Mutating a minibinder against a tetratricopeptide repeat protein

The starting design is a 66-residue minibinder with three helices, set against a tetratricopeptide repeat-containing protein from Thermoflexibacter ruber. All structures and outcomes here come from computational prediction, and none has been confirmed by experiment.

Target sequence: MQKSAVNTNAYKQNYAMSSEAFYQQGLNYLHQRKYELALQSFEKALKEQTYNATIISDKAVTLFHLNRKLEALELLDQAQNLEPNNPYRYSSRAFIKEALGDLAGAIEDYQKAIALDPEDMVAYNNLGLLEEKLGYKQAAEQKFKQADDLVEKYGFAFGLEEKQEEKTQKIENQGVEKAKAKKASNKFSLSYFLSISKQVFSSKEVFQEFVSFVLKKKK

Starting design: MSEKERLRELARQFVKEMFPGAPPPNDREADLYAEGILWVEEKKGRPLDERTIRRVVAIVYYLLEQ

The two are predicted to dock like this:
Amino acid sequence: MQKSAVNTNAYKQNYAMSSEAFYQQGLNYLHQRKYELALQSFEKALKEQTYNATIISDKAVTLFHLNRKLEALELLDQAQNLEPNNPYRYSSRAFIKEALGDLAGAIEDYQKAIALDPEDMVAYNNLGLLEEKLGYKQAAEQKFKQADDLVEKYGFAFGLEEKQEEKTQKIENQGVEKAKAKKASNKFSLSYFLSISKQVFSSKEVFQEFVSFVLKKKK
Amino acid sequence: MSEKERLRELARQFVKEMFPGAPPPNDREADLYAEGILWVEEKKGRPLDERTIRRVVAIVYYLLEQ
């Protein structure tokens, strides 16, 4: 009579996976954009690690990519309740609320993220993009300026010499145009990119060398 | 866990946190984030703090989106 090949193969392949192994499998599927398989793996991981905010958040990301945005929001509520002082729990929830059309709730969550980390230039940029989408141009420009001011406050200390007025005006104009172009994508502006690059690199030459390094590796 | 492996996972975490609508980094992209962080550490001659790592990740993210 036949042996159960399923039992033999499963045990020989060591499929006795722990919750952590299921989580890693879920991440591997997520990296391959195999969202249904990632979801199944994260659900298995959560059977043992029921209140792990990181796994809950990764399941929510998976549901978002499956276009199950309300379910993703419910999980982000759980992750936020588990980690109420983590600003990125609010930024993630703000993004999903915006995708669901809850624009007031999205603004509130971005404002909470900023309150928890006043030096988070990404949160200021994201709130500005949302406010510009809503037609709050003065408020959006203020948020872009606050992001730029944080860059200047913590900016390059290595003697880079650029006209601040000209640079600020250029960044504001690019930020507004980029915000209008970005309304359907999760991107940040060219002006923000240039501003944070000045905070990392001591010179334009080192920055250009880094860009070349990244672009060569990208291919 | 090696330093590069730690930085790969840290970069995946930071991309998810900073750009929640973005596709998660695949292995090649995660390697590139980690190599970018290591490149900057070499240039500065010291490990980067968390805030600087987040900025490097955001810079690489922008370049990958081009």
């Amino acid at each position: 009579m036949q042996k159960s090949a399923v039992n033999t193969n499963a045990y020989k392949q060591n499929y006795a996976m722990s919750s952590e192994a299921f989580y890693q499998q879920g991440l591997n599927y997520l990296h391959q954009r195999k969202y249904e398989l990632a979801l199944q793996s994260f659900e298995k991981a959560l059977k043992e690690q029921t209140y792990n905010a990181t796994i809950i958040s990764d399941k929510a990301v998976t549901l978002f990519h499956l276009n199950r945005k309300l379910e993703a929001l419910e999980l982000l509520d759980q992750a936020q309740n588990l980690e109420p002082n983590n600003p990125y729990r609010y930024s993630s929830r703000a993004f999903i609320k915006e995708a669901l059309g809850d624009l007031a709730g999205a603004i509130e969550d971005y404002q909470k993220a900023i309150a928890l980390d006043p030096e988070d230039m990404v949160a200021y940029n994201n709130l500005g993009l949302l406010e510009e989408k809503l037609g709050y141009k003065q408020a959006a420009e203020q948020k872009f300026k606050q992001a730029d001011d944080l860059v200047e406050k913590y900016g390059f200390a290595f003697g880079l010499e650029e006209k601040q007025e000209e640079k600020t005006q250029k960044i504001e104009n690019q930020g507004v145009e980029k915000a209008k172009a970005k309304k359907a994508s999760n991107k940040f502006s060219l002006s923000y990119f240039l501003s944070i690059s000045k905070q990392v690199f001591s010179s334009k030459e080192v920055f250009q060398e880094f860009v070349s390094f990244v672009l060569k590796k990208k291919k | 866990m090696s330093e590069k492996e730690r930085l790969r996972e840290l970069a995946r975490q930071f991309v998810k946190e900073m750009f929640p609508g973005a596709p998660p980094p695949n292995d090649r992209e995660a390697d590139l984030y980690a190599e970018g962080i290591l490149w900057v550490e070499e240039k500065k001659g010291r490990p980067l703090d968390e805030r600087t790592i987040r900025r490097v990740v955001a810079i690489v993210y922008y370049l990958l989106e081009q």

The binder's first helix and the loop after it lie along target residues including H31, D58, Y88 and F95. Its second and third helices press W39, I59, Y62 and L63 against a hydrophobic stretch of the target, from F188 to V214. Each trial alters the working design, meaning the best one so far.

What does L32I, in the second helix, do? Predicted binding is about the same, so the mutation is dropped. Leucine touches the target's V214, K217 and K218, while isoleucine reaches only K217, suggesting that the other contacts contribute little.

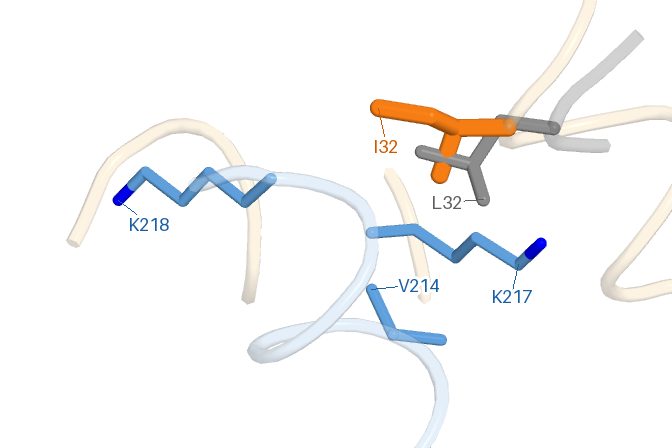
L32I beside target V214, K217 and K218, with the old side chain gray, the new one orange and target residues blue. Here and below, any dashes link polar atoms that lie close in one sampled model; some don't hold up in repeat predictions, and the text doesn't count them.

How does A30L, in the same helix, fare? It leaves predicted binding essentially unchanged and is set aside. Alanine has no consistent partner, and the longer leucine reaches target H31 without evident benefit.

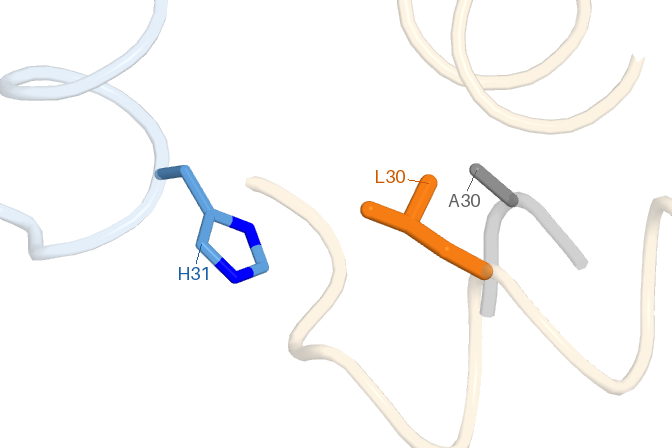
A30L beside target H31.

What happens when K16R, P20F and A30L come together? Predicted binding is stronger, and all three enter the working design. In the loop, proline touches target S92 and F95, and phenylalanine adds V61, L76 and I96. In the first helix, R16 keeps the salt bridge to target D58 and gains hydrogen bonds to Y23 and, through its backbone, Y88. L30 makes no lasting contact. Filling a hydrophobic pocket plausibly helps, but this trial cannot divide the credit.

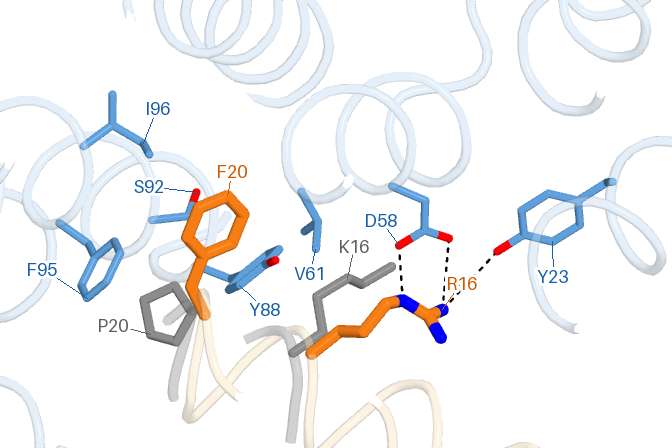
P20F and K16R among target Y23, D58, V61, Y88, F95 and I96.

What follows from pairing F20M with R55E? The pair weakens predicted binding and is dropped. Methionine keeps only target F95 and I96 from the pocket, while glutamate, in the third helix, loses arginine's hydrogen bond to target Q199. On this evidence, either loss could be responsible.

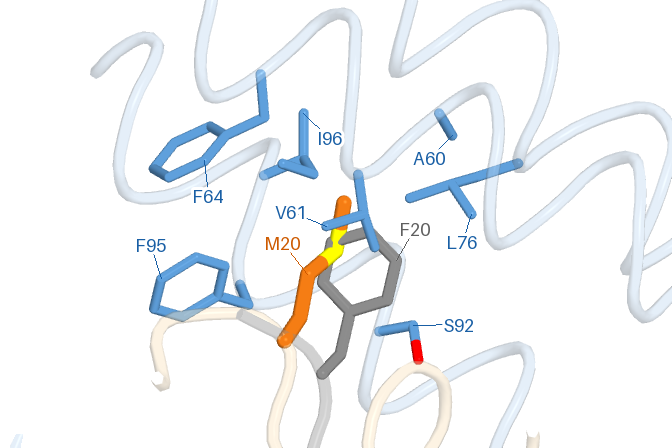
F20M among target V61, L76, S92, F95 and I96.

How does the first helix take R12F? Predicted binding becomes stronger, and F12 is kept. Arginine rests against target L27 alone, whereas phenylalanine covers L27, L30 and H31. A flat, nonpolar ring probably suits this leucine-rich patch better than a charged side chain does. The binder's F20 also picks up target A60 and F64.

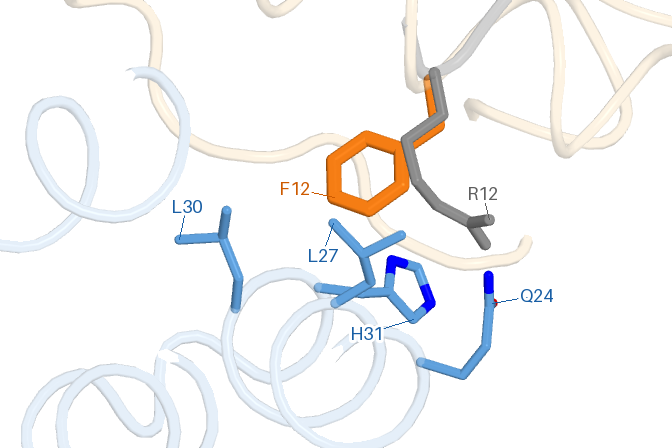
R12F beside target L27, L30 and H31.

What if F20P restores the loop's original proline? Predicted binding is far weaker, so F20 stays. Proline retains target S92 and F95 but gives up A60, V61, F64, L76 and I96, and the binder's A22 loses its backbone hydrogen bond to target H65. This single mutation shows that position 20 matters, most likely because the ring fills space that proline cannot.

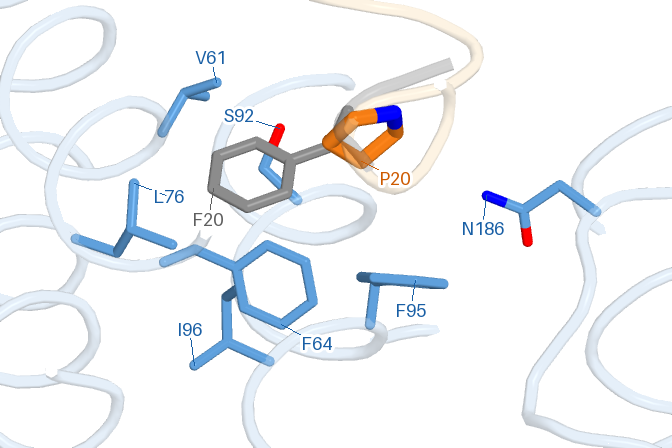
F20P among target V61, F64, L76, S92, F95 and I96.

What is the effect of N26D in the loop? There is little change in predicted binding, and N26 remains. Both side chains only graze target H31, so the added charge apparently has little to act on.

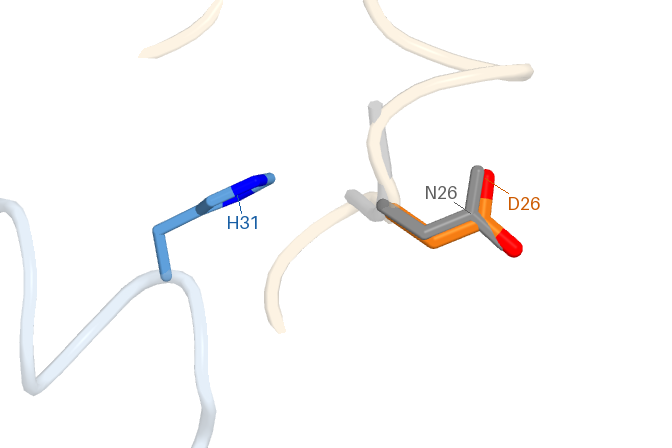
N26D near target H31.

How do P23E, E35M and K44A fare together? Predicted binding holds level, and none is kept. In the loop, E23 gains a salt bridge to target R33. In the second helix, M35 trades a salt bridge to target K217 for packing against it, and A44 loses lysine's hydrogen bond to the backbone of target V200. The gains and losses may cancel, or each may be small.

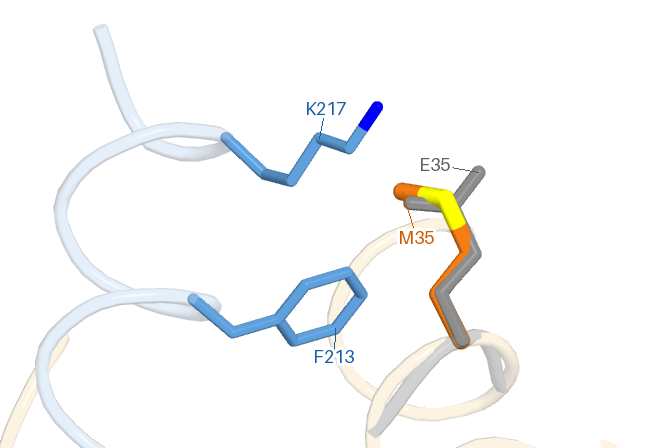
E35M beside target F213 and K217.

What does A22F do in the loop? Predicted binding stays much the same, so alanine remains. Either residue bonds to target H65 through its backbone, and the ring finds no steady partner, which may explain why the extra bulk adds nothing.

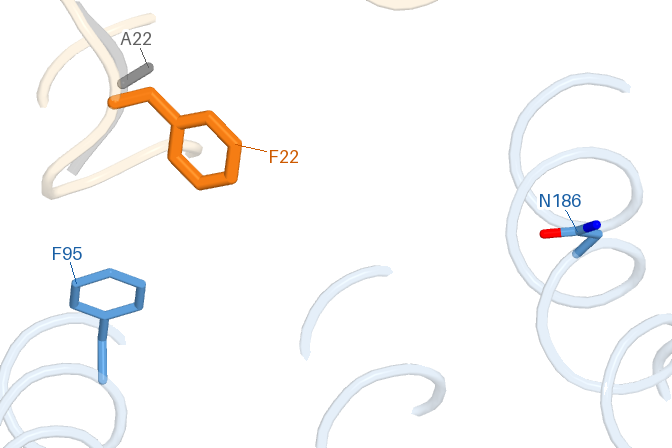
A22F near target F95 and N186.

What comes of combining F20M, G21W and E65H? The result is weaker predicted binding, and the set is dropped. Methionine loses target A60, F64 and L76, tryptophan leans on target F95, and binder position 65 has no steady contact before or after. A less completely filled pocket would fit the earlier results at position 20, though that mutation is not isolated here.

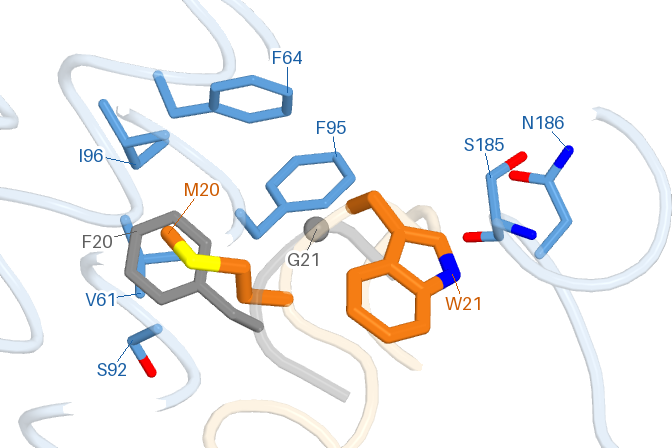
F20M and G21W among target V61, F64, S92, F95 and I96.

What does R55E do alone? Predicted binding is about unchanged, and arginine stays. Glutamate gives up a salt bridge to target E119 and the hydrogen bond to Q199, yet lies against I196, Q199 and V200. Those polar bonds seem dispensable, which points to F20M as the likelier cause of the earlier setback with this pair.

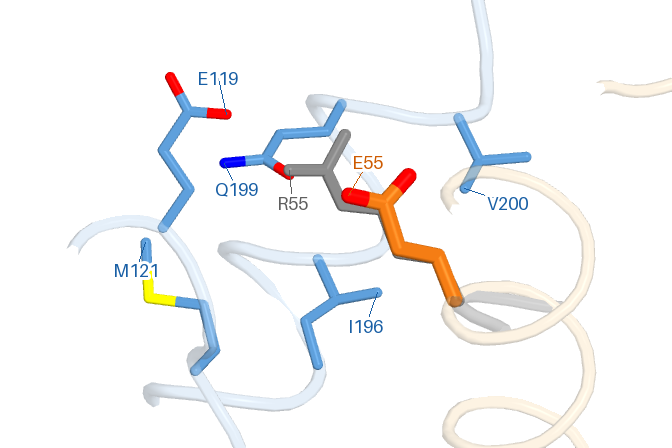
R55E beside target E119, I196, Q199 and V200.

How does the second helix respond to R28E? The charge reversal makes little difference to predicted binding and is not retained. Arginine's hydrogen bond to the backbone of target K219 disappears with nothing in its place. K219 ends the target chain, where a bond may be too mobile to count for much.

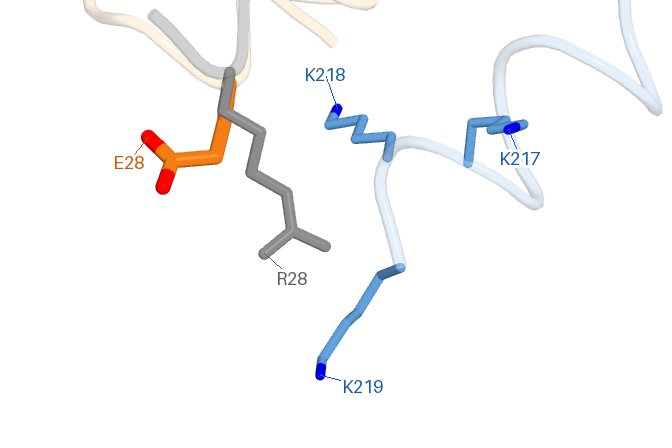
R28E near target K217, K218 and K219.

What happens with R55F, L63F and Q66R, in and just beyond the third helix? Predicted binding weakens, and all are dropped. F55 touches target M121 but loses the polar bonds to E119 and Q199. F63 keeps leucine's contacts with target F193, V211 and V214 and adds L215. R66 loses a backbone hydrogen bond to target K218, and the binder's L64 also parts from that lysine. The bulkier ring may disturb the helix end, but the causes cannot be separated.

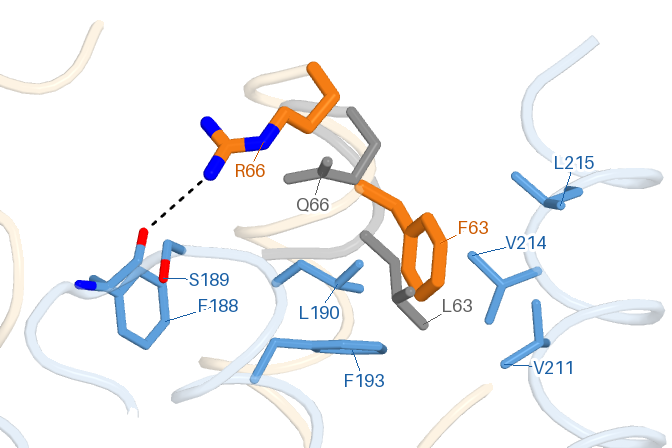
L63F and Q66R with target F193, V211, V214 and L215.

What about G21Y, A22P and L63A? Predicted binding is far weaker, so the working design stands. Y21 meets target F95, while P22, lacking a backbone NH, loses the hydrogen bond to target H65. A63 no longer reaches target F193 or V211 and only brushes V214. Both the emptied hydrophobic space and the altered loop are plausible causes.

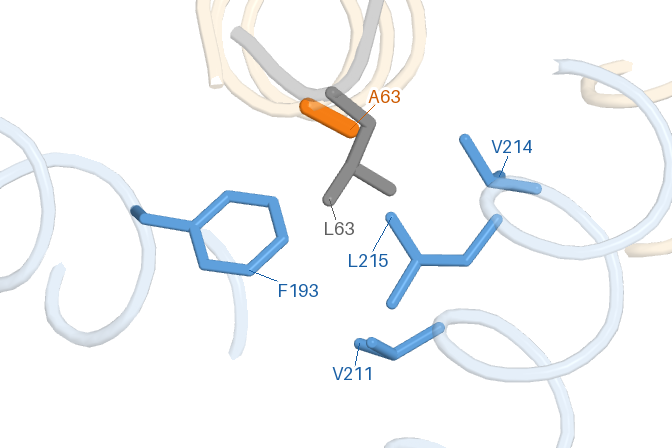
L63A among target F193, V211, V214 and L215.

How do L32I and R55K behave together? They give stronger predicted binding, and both are carried forward. I32 again touches only target K217. K55 loses the salt bridge to target E119, keeps its contacts with Q199 and V200, and adds I196. L32I was neutral in the starting design, which hints at lysine or the combination, but the contacts do not clearly explain the gain: E55 also reached I196 without benefit.

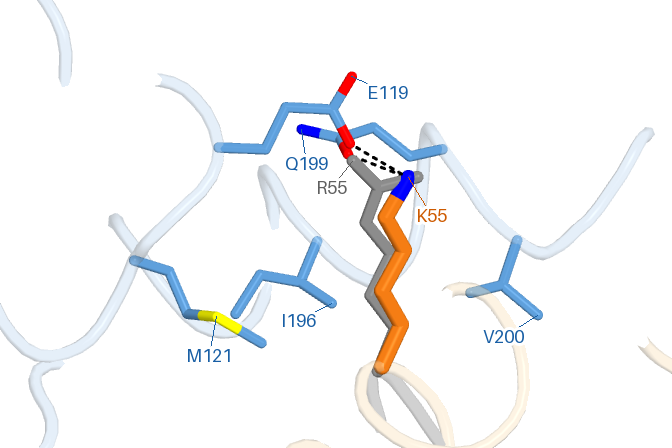
R55K beside target E119, I196, Q199 and V200.

What do K55L, L63M and Q66N bring? Predicted binding turns weaker, and none is adopted. L55 packs as lysine does but cannot form its hydrogen bond to target Q199. M63 adds target L215, while the binder's V60 loses target V214, and position 66 still only skims target K218. As with F63, extra reach accompanies a poorer result, so leucine may fit better, though its role is not isolated.

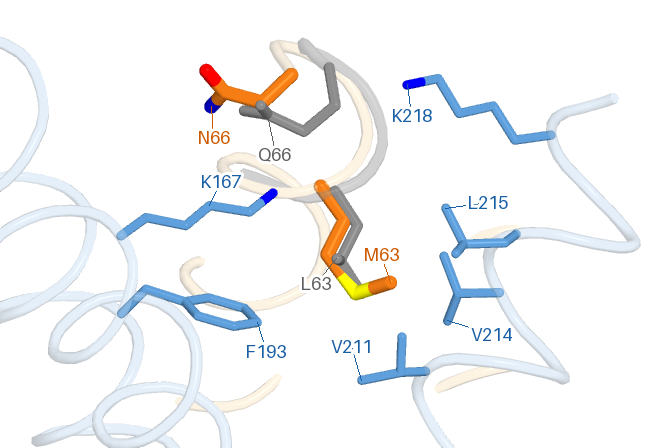
L63M and Q66N with target F193, V211, V214, L215 and K218.

The best design overall carries R12F, K16R, P20F, A30L, L32I and R55K. Its predicted binding is far stronger than that of the starting design, and its interface is modelled with confidence.

Final design: MSEKERLRELAFQFVREMFFGAPPPNDRELDIYAEGILWVEEKKGRPLDERTIRKVVAIVYYLLEQ

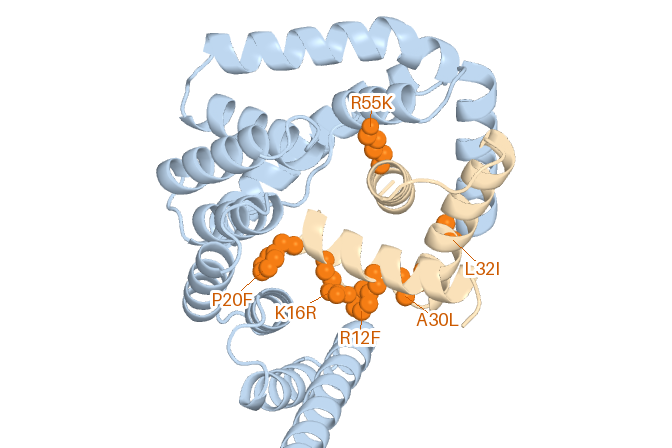
The final complex, with the target pale blue, the binder pale orange and side chains that differ from the start as orange spheres.

The predictions favor phenylalanine at two binder positions: 20, in the target pocket lined by V61, F64, L76, F95 and I96, and 12, over target L27, L30 and H31. The binder's W39, V40, I59, V60, Y62 and L63 cover the target's other hydrophobic face, although only position 63 was varied. The best design also has R16 paired with target D58, and K55 against target Q199, each introduced alongside other mutations.

The predictions argue most clearly against proline at binder position 20. They also disfavor the combinations that put methionine there or replace L63 with alanine, methionine or phenylalanine. A ring at position 22, or a negative charge at 26, 28 or 55, brings no predicted gain. Large nonpolar side chains appear to pay off where this target offers a surface that matches their shape.